Minibinder variants against a PilZ domain-containing protein

The starting design was a helical minibinder of 76 residues that could not be placed with confidence on its target, a PilZ domain-containing protein from Acidobacteriota. All structures and outcomes described here are model predictions, not experimental findings.

Target, possibly one domain of the protein: MDGGQNERRRYTRLSTSGKPYEVAFQIHDRLVTNARLANLSAGGCGLEVQMVDAWDMDAGSVLDNLCIMHPDLPCVPLQGTVVRVLGKVPGKTSGYVLAGLEFTLITPFIQELIQAHVETRCPL

Starting design: MTHKEFLKLMFKIQKKALKNEYTIKYLVEQYIYVLKRTSVEDAKLFLEVEKEVLGKNPKLKKYFEEAEKEVEKKEQ

This is the structural model for those sequences.
């Protein structure tokens, strides 16, 4: 089945748990400034968001002015769409959820910068 | 913190990155891309605060001219 394969580029994904990758974003008119990055790629990321900040976060939610605050990355506003939320418990206010994001407003140049950042830090 | 206060903080952090003349062109491409796809109300606030924090940087003059045109298009 030659030619039936899609040349889908897979972005290398860096694990960032326990590292100084803070994230801020706007959801609706509400600001979240203390989320943490769990992983990062040129196409998206995983966020650790406190349960109290994630009550209105579901698949399809749009996160605006998304900024990854790391000294080696350009802290520019991005947009991401939540593709899944794991660990959300109705009524619970402690703990974290893991939100998987796809970047939906990002230029190729910024993607290349994120890719380079990831590749220089990802174990081979 | 308020939305305006958040934007001020974000742009102050980005001010360091905007000192590199060779990367300014590409970083402002992201700003324009976001402005084109944001609501008119959010785009106006974004640009207002961006001018307040970054408006004295002469290397951004062309960007601000383009950004104002994008916001004007949204108002129509």
């Amino acid at each position: 089945m030659d030619g039936g394969q899609n040349e889908r580029r897979r972005y290398t994904r860096l694990s960032t748990s326990g590292k100084p990758y803070e994230v801020a974003f706007q959801i609706h008119d509400r600001l979240v400034t203390n989320a943490r990055l769990a992983n990062l790629s040129a196409g998206g990321c995983g966020l650790e968001v406190q349960m109290v900040d994630a009550w209105d976060m579901d698949a399809g939610s749009v996160l605006d002015n998304l900024c990854i605050m790391h000294p080696d990355l350009p802290c520019v506003p991005l947009q991401g769409t939540v593709v899944r939320v794991l660990g959300k418990v109705p009524g619970k206010t402690s703990g974290y959820v893991l939100a998987g994001l796809e970047f939906t407003l990002i230029t190729p140049f910024i993607q290349e910068l994120i890719q380079a950042h990831v590749e220089t830090r990802c174990p081979l | 913190m308020t939305h305006k206060e958040f934007l001020k903080l974000m742009f102050k952090i980005q001010k360091k990155a905007l000192k590199n003349e060779y990367t300014i062109k590409y970083l402002v491409e992201q700003y324009i891309y976001v402005l084109k796809r944001t609501s008119v109300e959010d785009a106006k606030l974004f640009l207002e605060v961006e001018k307040e924090v970054l408006g004295k940087n002469p290397k951004l003059k062309k960007y601000f001219e383009e950004a104002e045109k994008e916001v004007e298009k949204k108002e129509q």

Round 1 changed the binder's threonine 2 to phenylalanine and was predicted to be neutral. Neither version had a reliable pose, so no contact could be assigned to this loop position. The starting design remained the current lead.

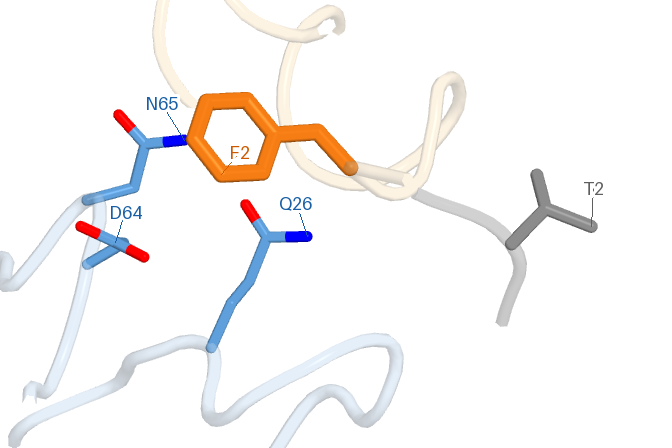
Threonine 2 (gray) to phenylalanine (orange) near target Gln26, Asp64 and Asn65 (blue), with the old binder laid onto the new pose. Dashes in these pictures mark polar contacts in a single prediction; the text counts only contacts that most of the models share.

Round 2, valine 34 to proline, ranked worse. The pose stayed uncertain, but proline lacks the backbone hydrogen that a helix needs and may have disrupted helix 2.

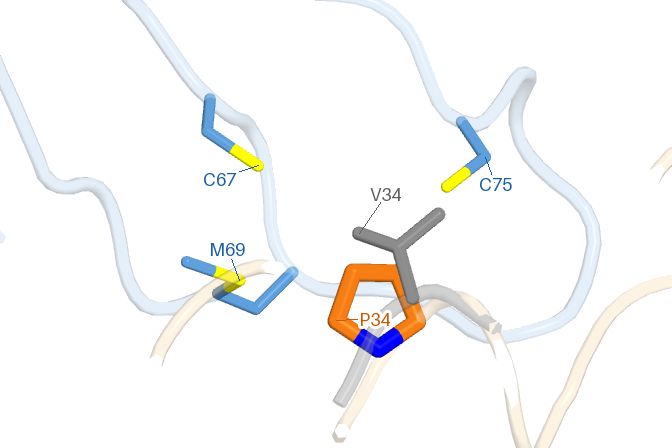
Valine 34 to proline near target Cys67, Met69 and Cys75, with the old binder laid onto the new pose.

In round 3, glutamine 14 to glutamate left the ranking about where it was. A negative charge at this point on helix 1 did not settle the binder's placement.

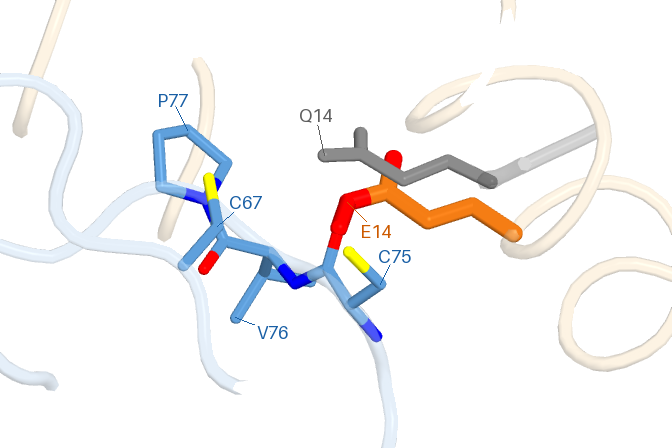
Glutamine 14 to glutamate, with target Cys67, Cys75, Val76 and Pro77.

Round 4 changed methionine 1 to histidine, with a neutral predicted effect. The pose was unresolved with either residue at the chain's tip, and the starting design was retained.

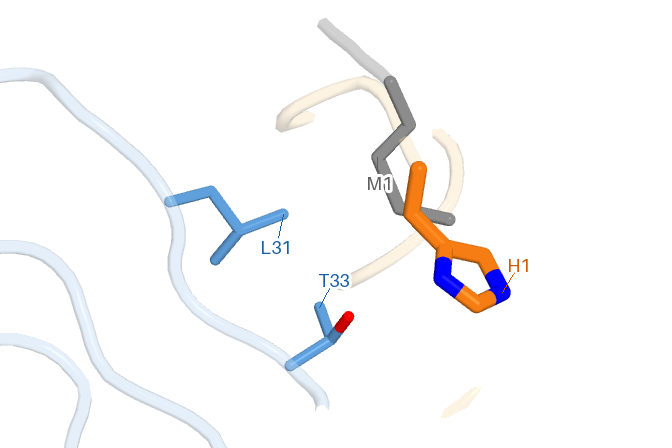
Methionine 1 to histidine, with target Leu31 and Thr33.

Round 5, alanine 17 to serine, ranked far better and became the current lead. The binder now had a defined pose, in which Ser17 on helix 1 hydrogen-bonded to the backbone of target Cys75. Serine adds a hydroxyl with little bulk, which plausibly helped locate the helix against this target loop.

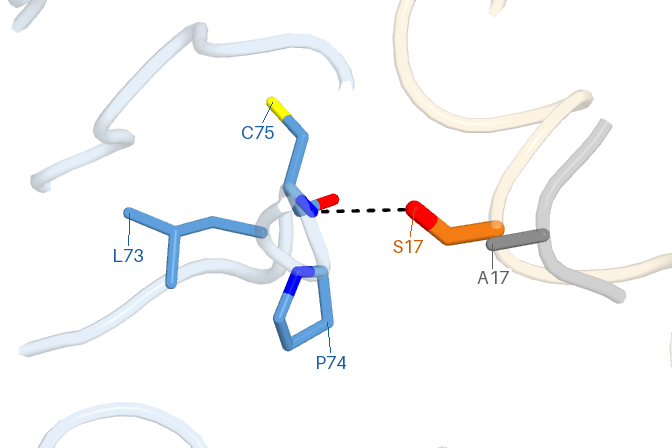
Alanine 17 to serine, with target Leu73, Pro74 and Cys75.

Round 6 combined phenylalanine 6 to arginine, isoleucine 13 to threonine and tyrosine 33 to phenylalanine. The predicted effect was strongly negative. In the current lead, Phe6 lay against target Ala24, Phe25, Leu31 and Thr33, Ile13 against target Met69 and Cys75, and Tyr33 along target residues 105 to 107. The variant had no dependable pose. Making two hydrophobic residues on helix 1 charged or polar was a likely cause, though no change was isolated.

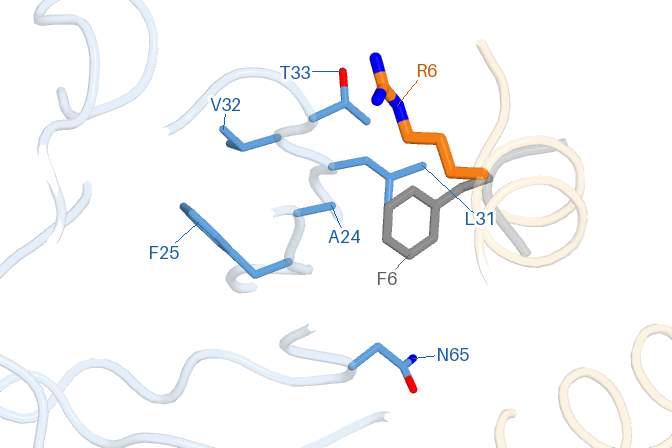
Phenylalanine 6 to arginine near target Ala24, Phe25, Leu31 and Thr33, with the variant laid onto the earlier pose.

Round 7 changed glutamate 29 to tyrosine, glutamine 30 to aspartate and tyrosine 33 to glutamine, all on helix 2, and ranked far worse. Glu29 had only grazed target Thr107, but Gln30 had nestled among target Val76, Leu78 and Ile110, hydrogen-bonding to Thr107 and to the backbones of Pro77, Leu105 and Thr107. Aspartate is shorter, is charged and lacks the amide's donor hydrogens. That could explain why the pose became uncertain, although the other changes may have contributed.

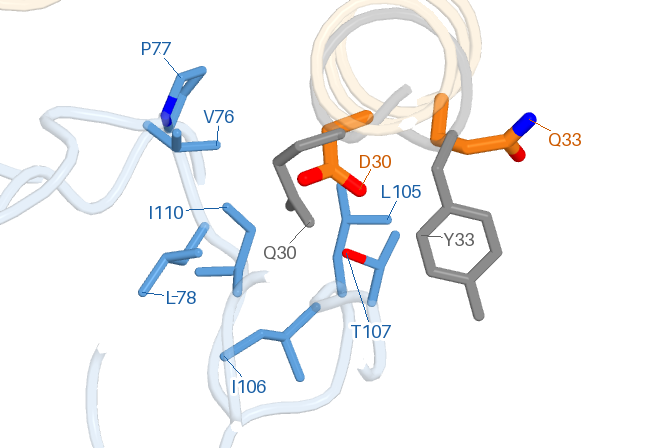
Glutamine 30 to aspartate and tyrosine 33 to glutamine, with target Pro77, Leu105 and Thr107.

In round 8, leucine 27 to valine underperformed in silico. From helix 2, Leu27 had reached target Pro74, Val76 and Phe109, whereas the shorter valine met only Val76. Contacts also shifted elsewhere, with binder Phe6 leaving target Phe25 and Thr33, and the losses apparently outweighed gains such as a hydrogen bond from binder His3 to target Asn65.

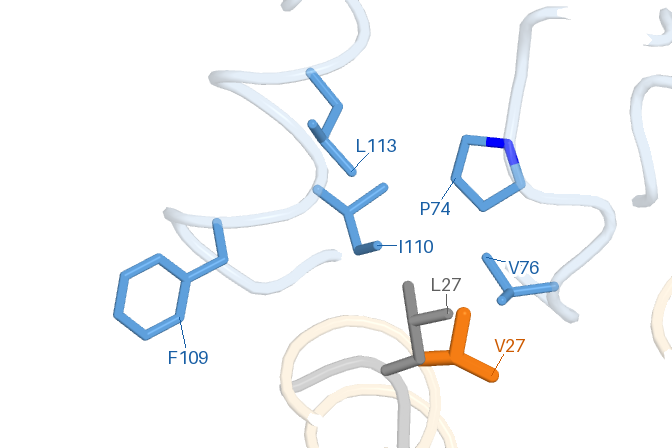
Leucine 27 to valine, with target Pro74, Val76 and Phe109.

Round 9, tyrosine 33 to glutamate, was predicted to be beneficial and joined Ser17 in the current lead. The tyrosine had rested on target Leu105, Ile106 and Thr107, while the glutamate merely brushed Leu105 and Thr107. Binder Val34 gained a contact with target Pro77, so helix 2 may have seated better, but the contacts did not clearly explain the improvement.

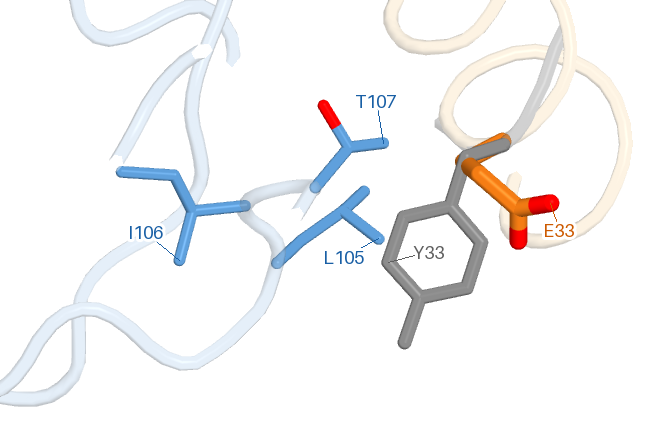
Tyrosine 33 to glutamate, with target Leu105, Ile106 and Thr107.

Round 10 repeated leucine 27 to valine, now alongside Glu33, and it ranked worse. The position traded target Pro74 and Phe109 for Val76. Binder Tyr26 picked up target Pro74, Ile110 and Leu113, seemingly without making up for valine's shorter reach.

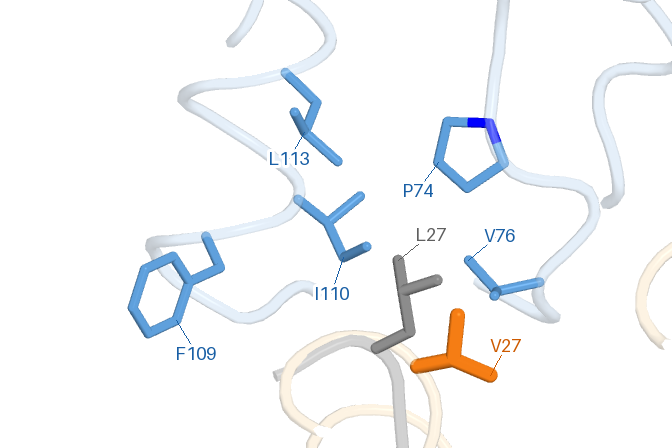
Leucine 27 to valine, with target Pro74, Val76, Phe109, Ile110 and Leu113.

Round 11 combined histidine 3 to leucine, tyrosine 26 to alanine and leucine 27 to valine. The variant outperformed the current lead in silico, and all three changes were carried forward. Leu3 made only glancing contact and lost histidine's hydrogen bond to target Gln26. Ala26 still met target Phe109, Val27 again lay on target Val76, and binder Phe6 gained target Cys67 and Met69. Since valine alone had ranked worse, one or both companion changes presumably offset its cost or altered the fit around it.

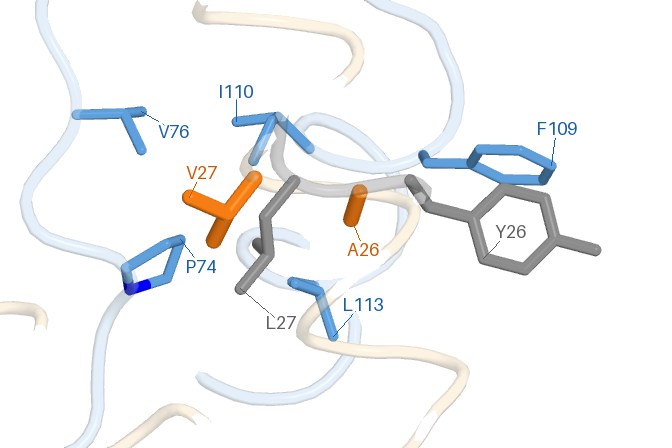
Leucine 27 to valine and tyrosine 26 to alanine, with target Pro74, Val76 and Phe109.

Round 12, glutamate 29 to valine, was neutral in the prediction and was not kept. Both side chains touched target Thr107 and Phe109, suggesting that this contact did not depend on charge.

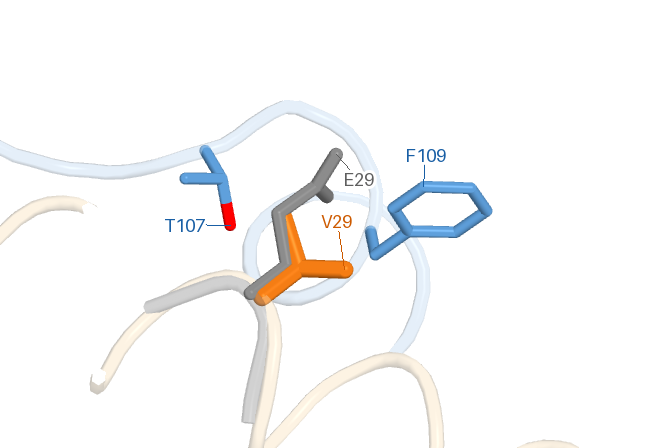
Glutamate 29 to valine, with target Thr107 and Phe109.

Round 13 changed glutamine 14 to tryptophan, valine 27 to methionine and phenylalanine 46 to threonine, a set predicted to be highly deleterious. Trp14 touched target Val76 but gave up glutamine's hydrogen bond to the target Cys75 backbone. Met27 added target Pro74, while Thr46 on helix 3 lost phenylalanine's contact with target Pro77. Either loss, or crowding around Val76 by the larger side chains, could have been responsible.

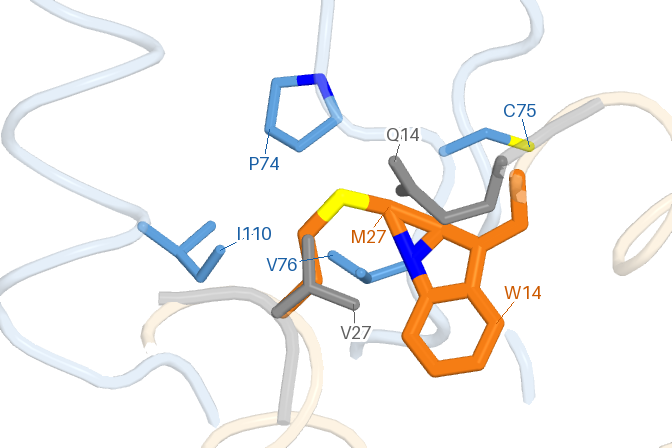
Valine 27 to methionine and glutamine 14 to tryptophan, with target Pro74, Cys75 and Val76.

In round 14, tyrosine 22 to aspartate ranked about level with the current lead, which stayed in place. Tyr22 on helix 2 had leaned on target Phe109 and Leu113 and hydrogen-bonded to Glu112. Aspartate kept only Phe109, so the other interactions appeared dispensable.

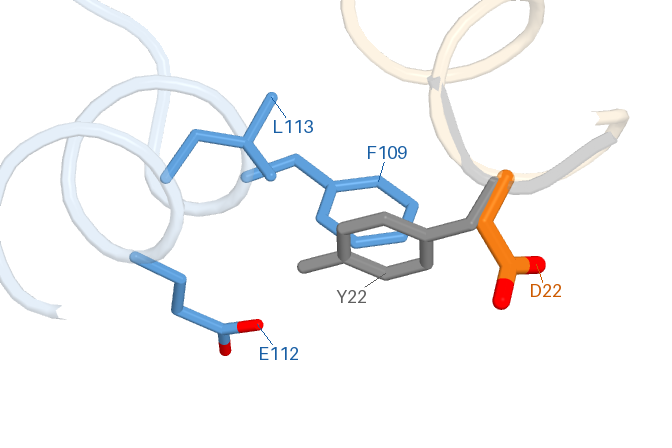
Tyrosine 22 to aspartate, with target Phe109, Glu112 and Leu113.

Round 15 changed arginine 37 to leucine, which made no appreciable predicted difference and was not adopted. Both residues reached target Leu105 from helix 2, probably because leucine could stand in for the nonpolar stem of arginine.

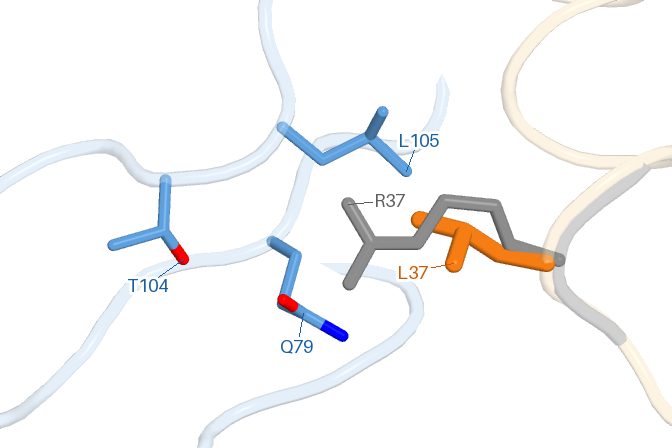
Arginine 37 to leucine, with target Gln79, Thr104 and Leu105.

For round 16, phenylalanine 6 to histidine, the predicted effect was negative. Histidine kept target Leu31 and Cys67 and added a hydrogen bond to the backbone of target Asn65, but lost Ala24 and Met69. This largely nonpolar patch seemed better served by a hydrophobic ring than by an extra polar bond.

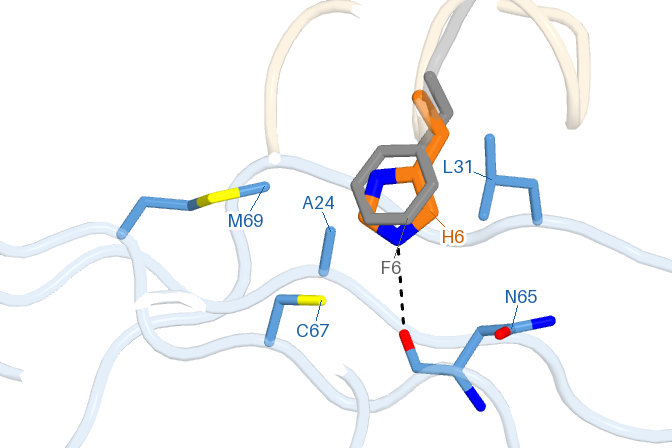
Phenylalanine 6 to histidine, with target Ala24, Leu31, Asn65, Cys67 and Met69.

Round 17 combined isoleucine 13 to arginine, glutamine 14 to phenylalanine and arginine 37 to lysine, and ranked worse. Arg13 touched target Met69 as well as Cys75, and Lys37 stayed on target Leu105. Phe14, however, found no lasting contact to replace glutamine's bond to the target Cys75 backbone, and binder Gln30 lost a hydrogen bond to target Thr107. Those losses may explain the result, as may the new charge beside nonpolar residues.

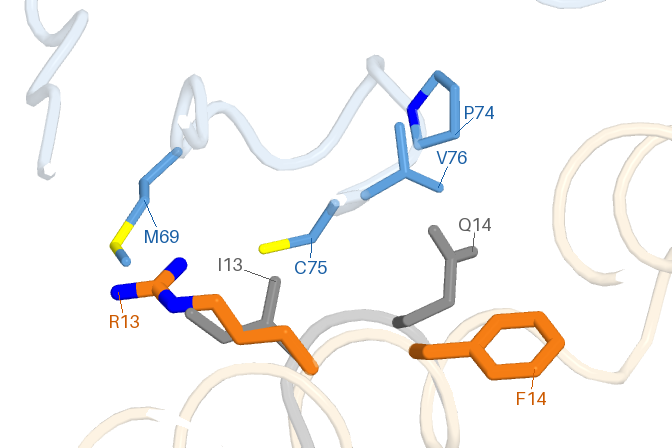
Isoleucine 13 to arginine and glutamine 14 to phenylalanine, with target Met69, Pro74, Cys75 and Val76.

The best design overall came from round 11 and carried Leu3, Ser17, Ala26, Val27 and Glu33. It ranked far better than the start and had a confidently predicted interface.

Final design: MTLKEFLKLMFKIQKKSLKNEYTIKAVVEQYIEVLKRTSVEDAKLFLEVEKEVLGKNPKLKKYFEEAEKEVEKKEQ

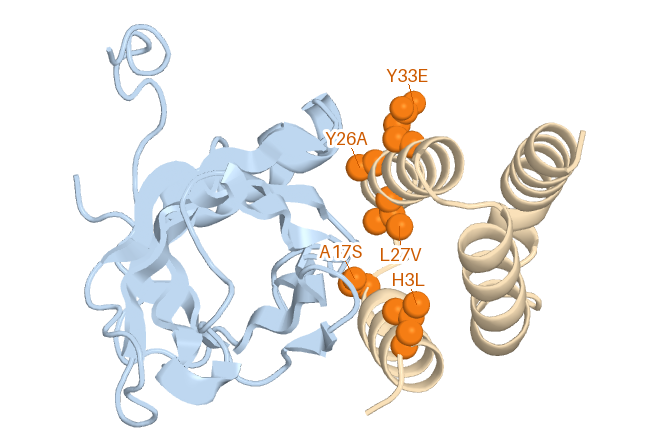
The final complex, with the target pale blue, the binder pale orange and side chains that differ from the start as orange spheres.

The predictions favored a binder that surrounds the target's Cys75, Val76 and Pro77 loop with hydrophobic or aromatic side chains, here Met10, Ile13, Val27, Tyr31, Val34 and Phe46. They also favored a nonpolar ring at binder position 6, facing target Ala24, Leu31, Cys67 and Met69. Uncharged polar residues supplied the bonds to the target backbone, Gln14 at Cys75 and Gln30 at Pro77, Leu105 and Thr107, though those bonds were tested only through combined changes. A small hydroxyl at binder position 17 gave the largest gain, even though its hydrogen bond was not among the final contacts.

Along target Leu105, Thr107 and Phe109 the predictions were more tolerant. Binder positions 22, 29 and 37 each accepted a quite different residue, and position 33 preferred glutamate to tyrosine despite touching less of the target. The predictions argued against proline within helix 2, polar replacements for Phe6, shortening Leu27 without the accompanying changes at positions 3 and 26, and combinations that remove the backbone-binding glutamines.